The target was a bulb-type lectin domain-containing protein from Streptomyces.

Target sequence: MTSKPKGKLMRTLMVGAAVLASLTLTTSAHAAAGSDHLNAGEALYPGQSISNETASGLTTLTMQDNGDLVLQASDGRVCWHSNTTTGFYAIYQSDDNFVVYDQGNHPVWASGTQGDGGDTTNVNMYGQVWVGEDEITGGYCVQ

Starting minibinder sequence: MAEVDPEEAALEIIDVLFGSREAFIEYFLEVHRRYRGRYSRQREVKEFWKRIIREYLADYDGIEDTDDETALKILLILAKFVIENQ

Modelled complex:
């Protein structure tokens, strides 16, 4: 007879949802490159990555030395990549575009998300990459 | 020290707290849908779920001091359940 939610837990479920809905009002936190996200103006240079813990371990988005931007599950499986050979850095821009540039600063891949809104490029706990409010990897990079 | 089986805890939360797979999935997706693409709110959503998990374990299993790592492990299993059952 202990299976029913207690009042505190039920209240937490209801209050938490309501509070989260009303928190459009400025509870933002920032994190630097090398964690799970890039703020506007932040970039991944060769060998740098952002990552997040998932059910199957760490999922990582890496700007590789070979010029490719690659999302990998913890077992090394490639879930998504920009399919570029000359990429040098990947940057989340203030216009909400996520762009891979070569050493001459020519774009070689872009998410094409400019103007769609949002605050970061990030890897979430589902193993997805989001650029602002757009999910760009088309699946779940777990396992 | 109480030992938590994260998979059993996740299944209990789905069945006991939410009452059905469908109710749990719908609630989980709605909470996360409101904050997708808003990184500043993803941390808040993770902390909200960890609080739910800790309160469940305290109320149902008598486990008062679930650490962050265990709560996260349970949360990740809940997330995987949603992924697998969409």
């Amino acid at each position: 007879m202990t299976s029913k939610p207690k009042g505190k837990l039920m209240r937490t479920l209801m209050v938490g949802a309501a509070v989260l809905a009303s928190l459009t009002l400025t509870t933002s936190a920032h994190a630097a490159a090398g964690s799970d996200h890039l703020n506007a103006g932040e970039a991944l240079y060769p060998g740098q990555s952002i990552s997040n813990e998932t059910a199957s371990g760490l999922t990582t988005l890496t700007m590789q030395d070979n010029g490719d931007l690659v999302l990998q599950a913890s077992d090394g499986r490639v879930c998504w990549h920009s399919n570029t050979t000359t990429g040098f850095y990947a940057i989340y821009q203030s216009d909400d575009n996520f762009v891979v540039y070569d050493q001459g600063n020519h774009p070689v891949w872009a998410s094409g998300t400019q103007g769609d809104g949002g605050d970061t490029t990030n890897v979430n706990m589902y193993g997805q990459v989001w650029v602002g409010e757009d999910e760009i990897t088309g699946g779940y990079c777990v396992q | 020290m109480a030992e938590v089986d994260p998979e059993e805890a996740a299944l209990e939360i789905i069945d006991v707290l939410f009452g059905s797979r469908e109710a749990f999935i719908e609630y989980f997706l709605e909470v996360h849908r409101r904050y997708r693409g808003r990184y500043s709110r993803q941390r808040e959503v993770k902390e909200f779920w960890k609080r739910i998990i800790r309160e469940y374990l305290a109320d149902y299993d008598g486990i008062e001091d679930t650490d962050d790592e265990t709560a996260l492990k349970i949360l990740l299993i809940l997330a995987k359940f949603v992924i697998e059952n969409q």

All structures and binding effects described here were predicted by computation, and none was measured experimentally.

## Round 1: R51Y

R51Y was predicted to be harmless but offered no gain, so the starting design remained the running best. The helix 3 arginine had rested against target T12, whereas tyrosine found no stable partner. Binder F48 gained contact with target A17 while binder Y35 lost target L20, changes that may have offset each other.

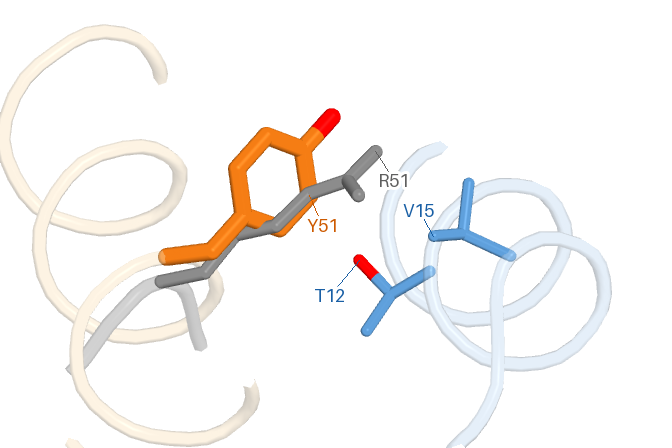
R51Y near target T12 and V15, with the old side chain gray, the new one orange and target residues blue. Here and below, any dashes link polar atoms that lie close in one sampled model; the description keeps to bonds found in a majority of the models.

## Round 2: L76M

L76M was expected to reduce affinity and was dropped. On helix 4, leucine had nestled against target E53, T54, A55 and M125. Its branched shape may fit there better than flexible methionine, although the mutant could not be placed reliably on the target.

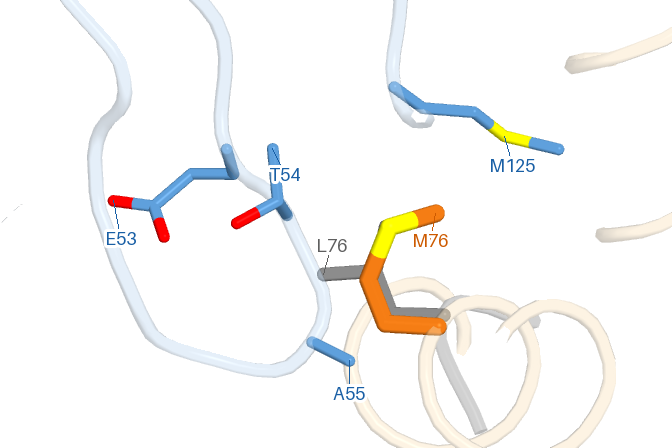
L76M beside target E53, T54, A55 and M125.

## Round 3: Y27W+I83Y

The pair Y27W+I83Y was predicted to be harmful. Binder Y27 had touched target L13 and hydrogen-bonded to its backbone, while binder I83 lay against target Y126 and Y140. Both replacements added bulk, but no dependable complex emerged, and neither could be blamed individually.

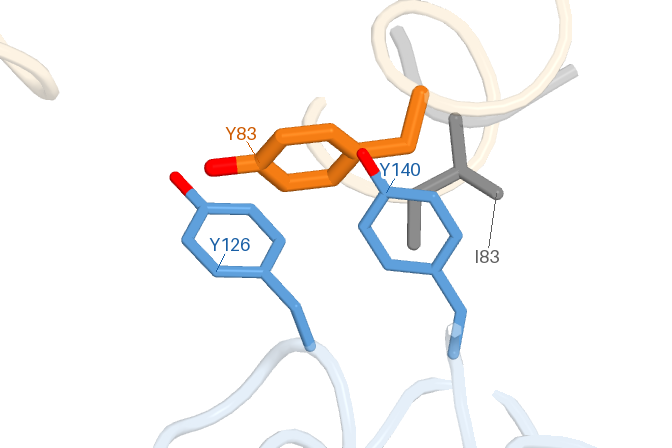
I83Y overlaid on the earlier pose, with target Y126 and Y140.

## Round 4: Y60W

Y60W was expected to enhance affinity and gave a new running best. This helix 3 position moved from target S3 to P5 and L9, nonpolar partners that plausibly suited the indole ring. Binder Y35 and Q42 gained hydrogen bonds to the target's G16 backbone and N124, respectively, while binder H32 lost its bond to target Y126.

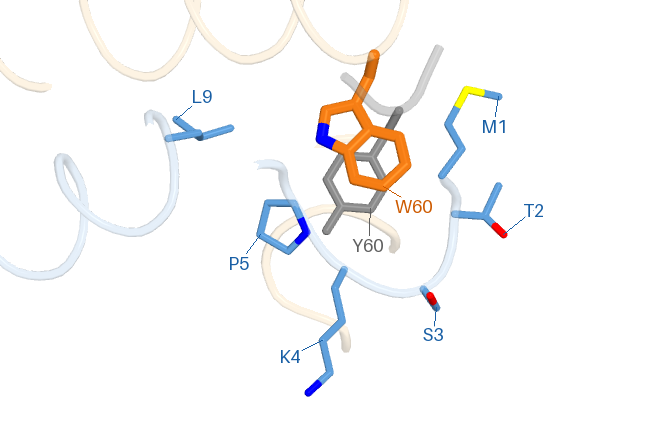
Y60W with target S3, K4, P5 and L9.

## Round 5: F18W

The prediction for F18W, on helix 1, was reduced affinity. Either ring contacted target L13, so the cost may have been indirect. Despite new contacts with target Y126, binder R38 and S40 let go of target D119, and binder Y35 lost its bond to the target's G16 backbone.

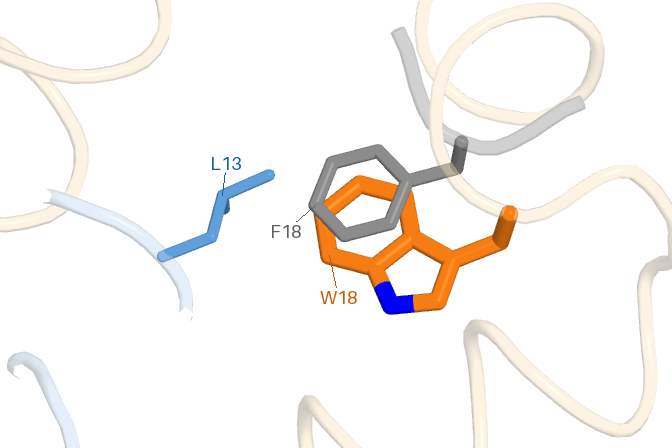
F18W next to target L13.

## Round 6: R34Y+L75D+L76F

Together, R34Y+L75D+L76F were predicted to be very harmful. Binder R34 had bonded to the target backbone at A17 and A18, and both leucines had covered target M125. A charge and a bulky ring may have disrupted that nonpolar packing, but the pose was uncertain and the individual effects unresolved.

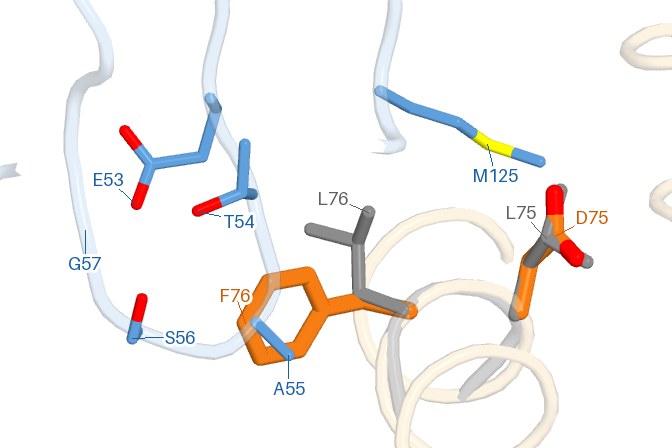
L75D and L76F overlaid on the earlier pose, near target E53, T54, A55 and M125.

## Round 7: H32K+Y35W

H32K+Y35W was predicted to be helpful, and both helix 2 mutations were carried forward. Lysine kept histidine's contact with target Y126, whose aromatic ring can suit a long cationic side chain. Tryptophan stayed against target L20 but gave up tyrosine's hydrogen bonds to the target backbone. Binder I83 also regained target Y126. Neither mutation could be credited alone.

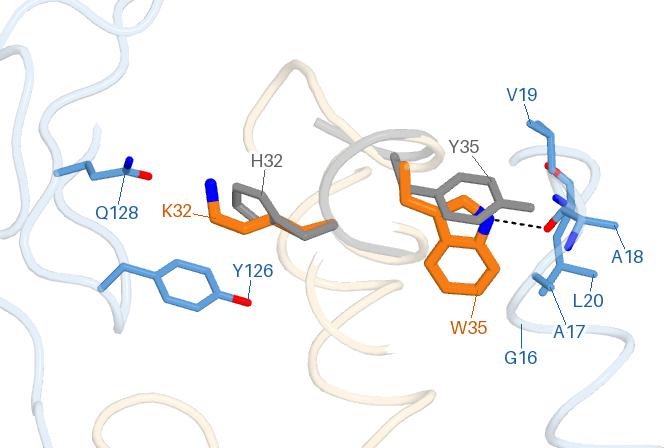
H32K and Y35W with target G16 to L20, Y126 and Q128.

## Round 8: E44Y

E44Y was expected to reduce affinity sharply. The helix 3 glutamate had only grazed target L23, and the mutant had no reliable binding arrangement. The contacts did not explain so large a loss.

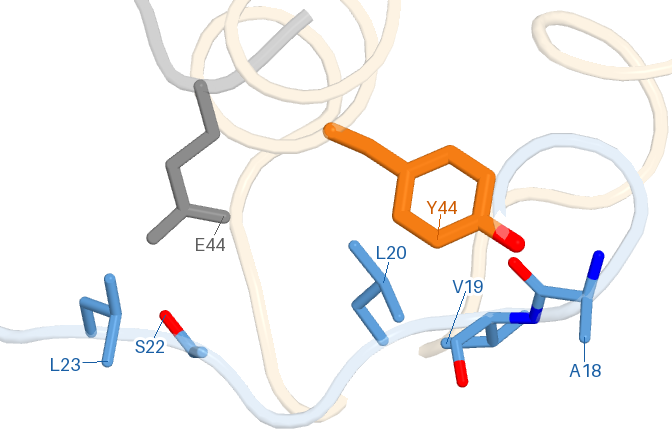
E44Y overlaid on the earlier pose, near target L20, S22 and L23.

## Round 9: W60Y

The reversion W60Y was predicted to be helpful and entered the running best. By this stage, tryptophan touched only target K4. Tyrosine hydrogen-bonded to that residue's backbone and recovered target P5 and L9, while binder R38 added a backbone hydrogen bond to target E133. Both gains at position 60 coincided with reaching P5 and L9, suggesting that placement mattered more than ring type.

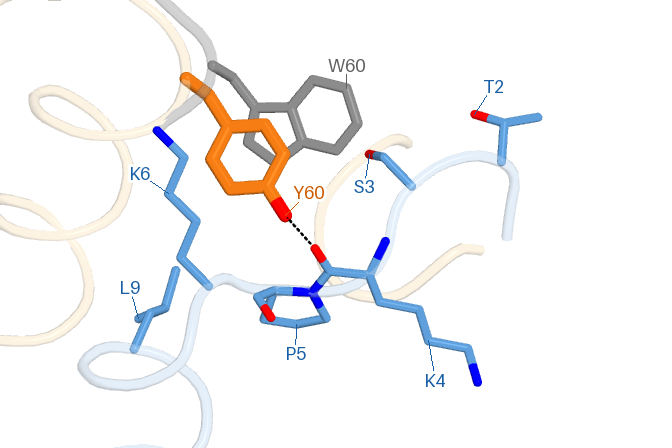
W60Y with target K4, P5 and L9.

## Round 10: R36L

R36L, in a binder loop, was predicted to be harmful. Leucine preserved the contact with target W130, but binder R38, Y39 and S40 each lost an interaction with target D119. Arginine may therefore have helped position the neighbouring segment.

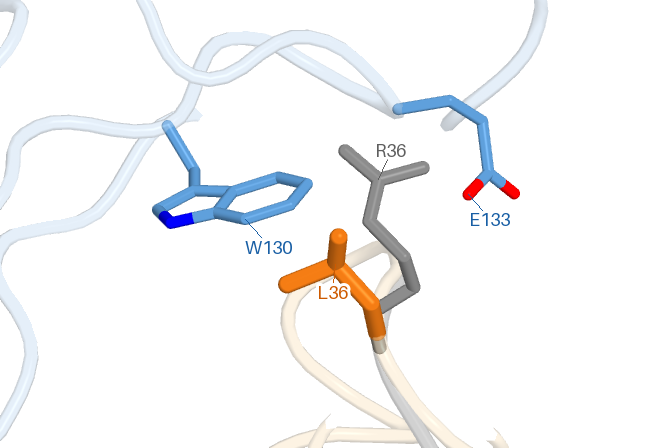
R36L beside target W130 and E133.

## Round 11: Y27E+D59E+V82A

Y27E+D59E+V82A was expected to enhance affinity, and this variant became the running best. Binder positions 27 and 59 released target L13 and K6, respectively, and position 82 had no lasting contact before or after. The binder shifted, bringing its K80 onto target V142 while losing contacts with target G16, A17 and N124. The target's N-terminal segment thus appeared dispensable, although the responsible mutation was not identified.

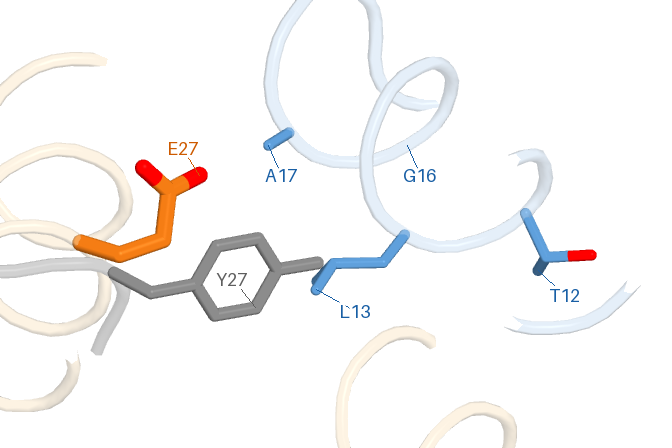
Y27E near target T12, L13, G16 and A17.

## Round 12: L17K+E47R+I83V

A large reduction in affinity was expected from L17K+E47R+I83V. Binder positions 17 and 47 lacked stable target partners in either design, and valine retained isoleucine's contacts with target Y126 and Y140. The binder adopted a different pose, possibly because of the added positive charge.

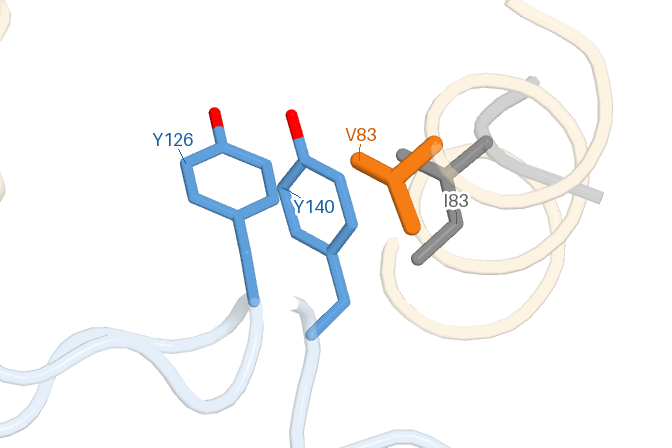
I83V with target Y126 and Y140.

## Round 13: I52F+L75R

I52F+L75R was predicted to be strongly harmful. Binder I52 no longer engaged the target, whereas binder L75 lay against target M125. As in round 6, a charge at position 75 may have spoiled that packing, but no trustworthy pose was obtained and the phenylalanine could also have contributed.

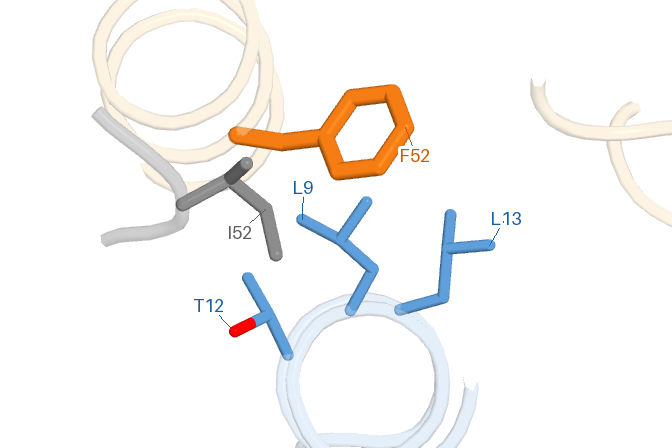
I52F near target L9, T12 and L13.

## Round 14: R38S+S40G

R38S+S40G was expected to reduce affinity. Serine at binder position 38 kept target G132 and E133 but lost the salt bridge to E133 and the reach to G118 and D119. Glycine at position 40 gave up hydrogen bonding to target D119, and the pose moved. Weaker engagement of this acidic patch was a plausible cause.

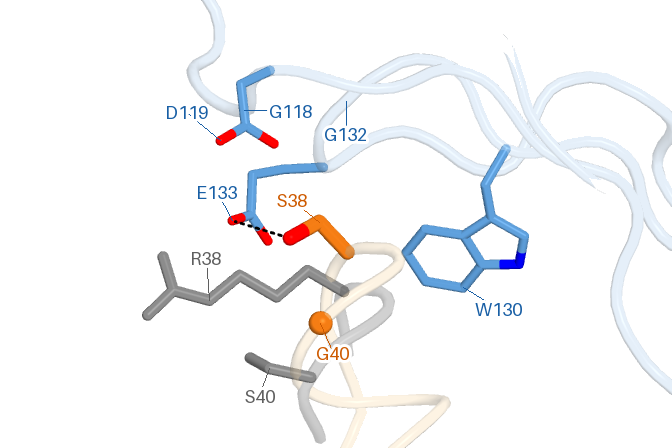
R38S and S40G with target G118, D119, G132 and E133.

## Round 15: I52L

I52L was predicted to be harmless, with no advantage over the running best, and was not kept. Although the pose shifted, neither side chain held a target contact, consistent with tolerance for a similarly sized aliphatic residue.

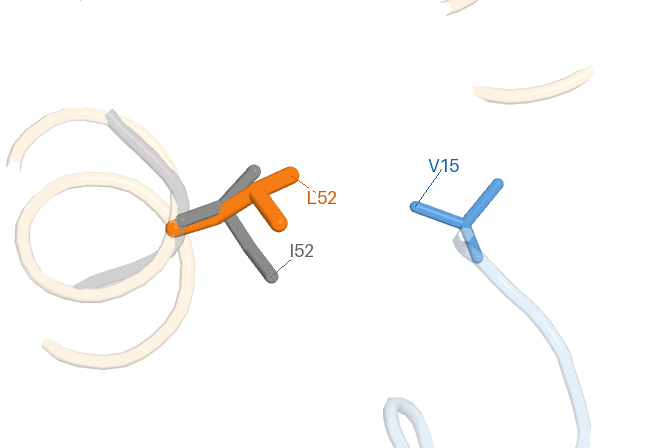
I52L near target V15, with the old binder overlaid on the new pose.

## Round 16: R34K+R38Y+K80R

The combination R34K+R38Y+K80R was expected to reduce affinity greatly. Binder position 34 remained unengaged, tyrosine at 38 retained only target G118, and arginine at 80 kept target A55 but lost V142. In the shifted pose, binder Y39 and Q42 lost hydrogen bonds to target H37 and N122, respectively. Losing the salt bridge to target E133 may again have mattered.

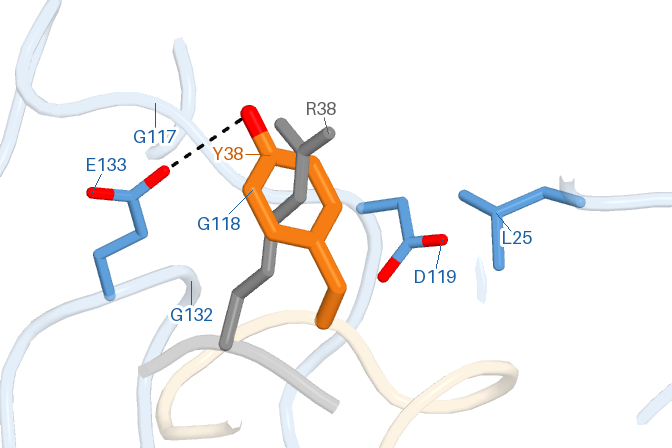
R38Y beside target G118, D119, G132 and E133.

## Round 17: E47R

On its own, E47R was predicted to be very harmful. The helix 3 glutamate had no persistent target partner and the mutant's placement was unreliable, so contacts offered no explanation. This charge reversal could have sufficed for the loss in round 12, leaving the effects of L17K and I83V unknown.

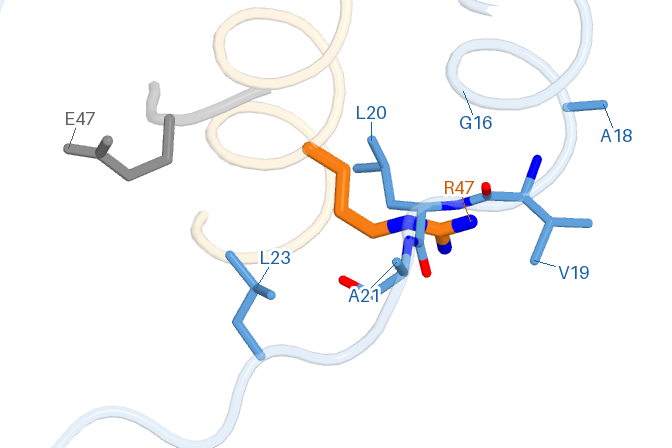
E47R overlaid on the earlier pose, near target V19, L20 and L23.

## Overall best design and target preferences

The overall best design came from round 11. It differed from the start by Y27E+H32K+Y35W+D59E+V82A, which together were expected to enhance affinity greatly, and its interface was modelled with confidence.

Final sequence: MAEVDPEEAALEIIDVLFGSREAFIEEFLEVKRRWRGRYSRQREVKEFWKRIIREYLAEYDGIEDTDDETALKILLILAKFAIENQ

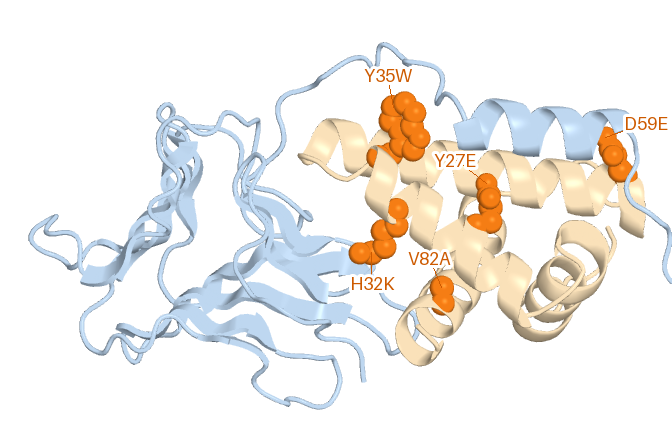
The final complex, with the target pale blue, the binder pale orange and side chains that differ from the start as orange spheres.

The predictions favored a largely nonpolar binder face against target M125 and Y126. On helix 4, leucines at 75 and 76 covered M125, with L76 also reaching target E53 to A55. Binder F28, K32, A79 and I83 surrounded target Y126. At the edge, binder K80 met target A55 and V142, while binder I83 and Q86 engaged target Y140.

They also favored a polar binder segment, with arginine at 36 against target W130 and arginine at 38 paired with target E133. Hydrogen-bonding side chains completed it: binder Y39 for target D36 and H37, binder S40 for target D119, and binder Q42 for target N122. Stable contacts with the target's N-terminal segment were not required.

The predictions argued against methionine at binder position 76, leucine at 36, tyrosine at 44 and arginine at 47, even though the glutamates at 44 and 47 made little or no target contact. Charges at 75 and replacements of R38 were also disfavored, although that evidence came only from combined mutations.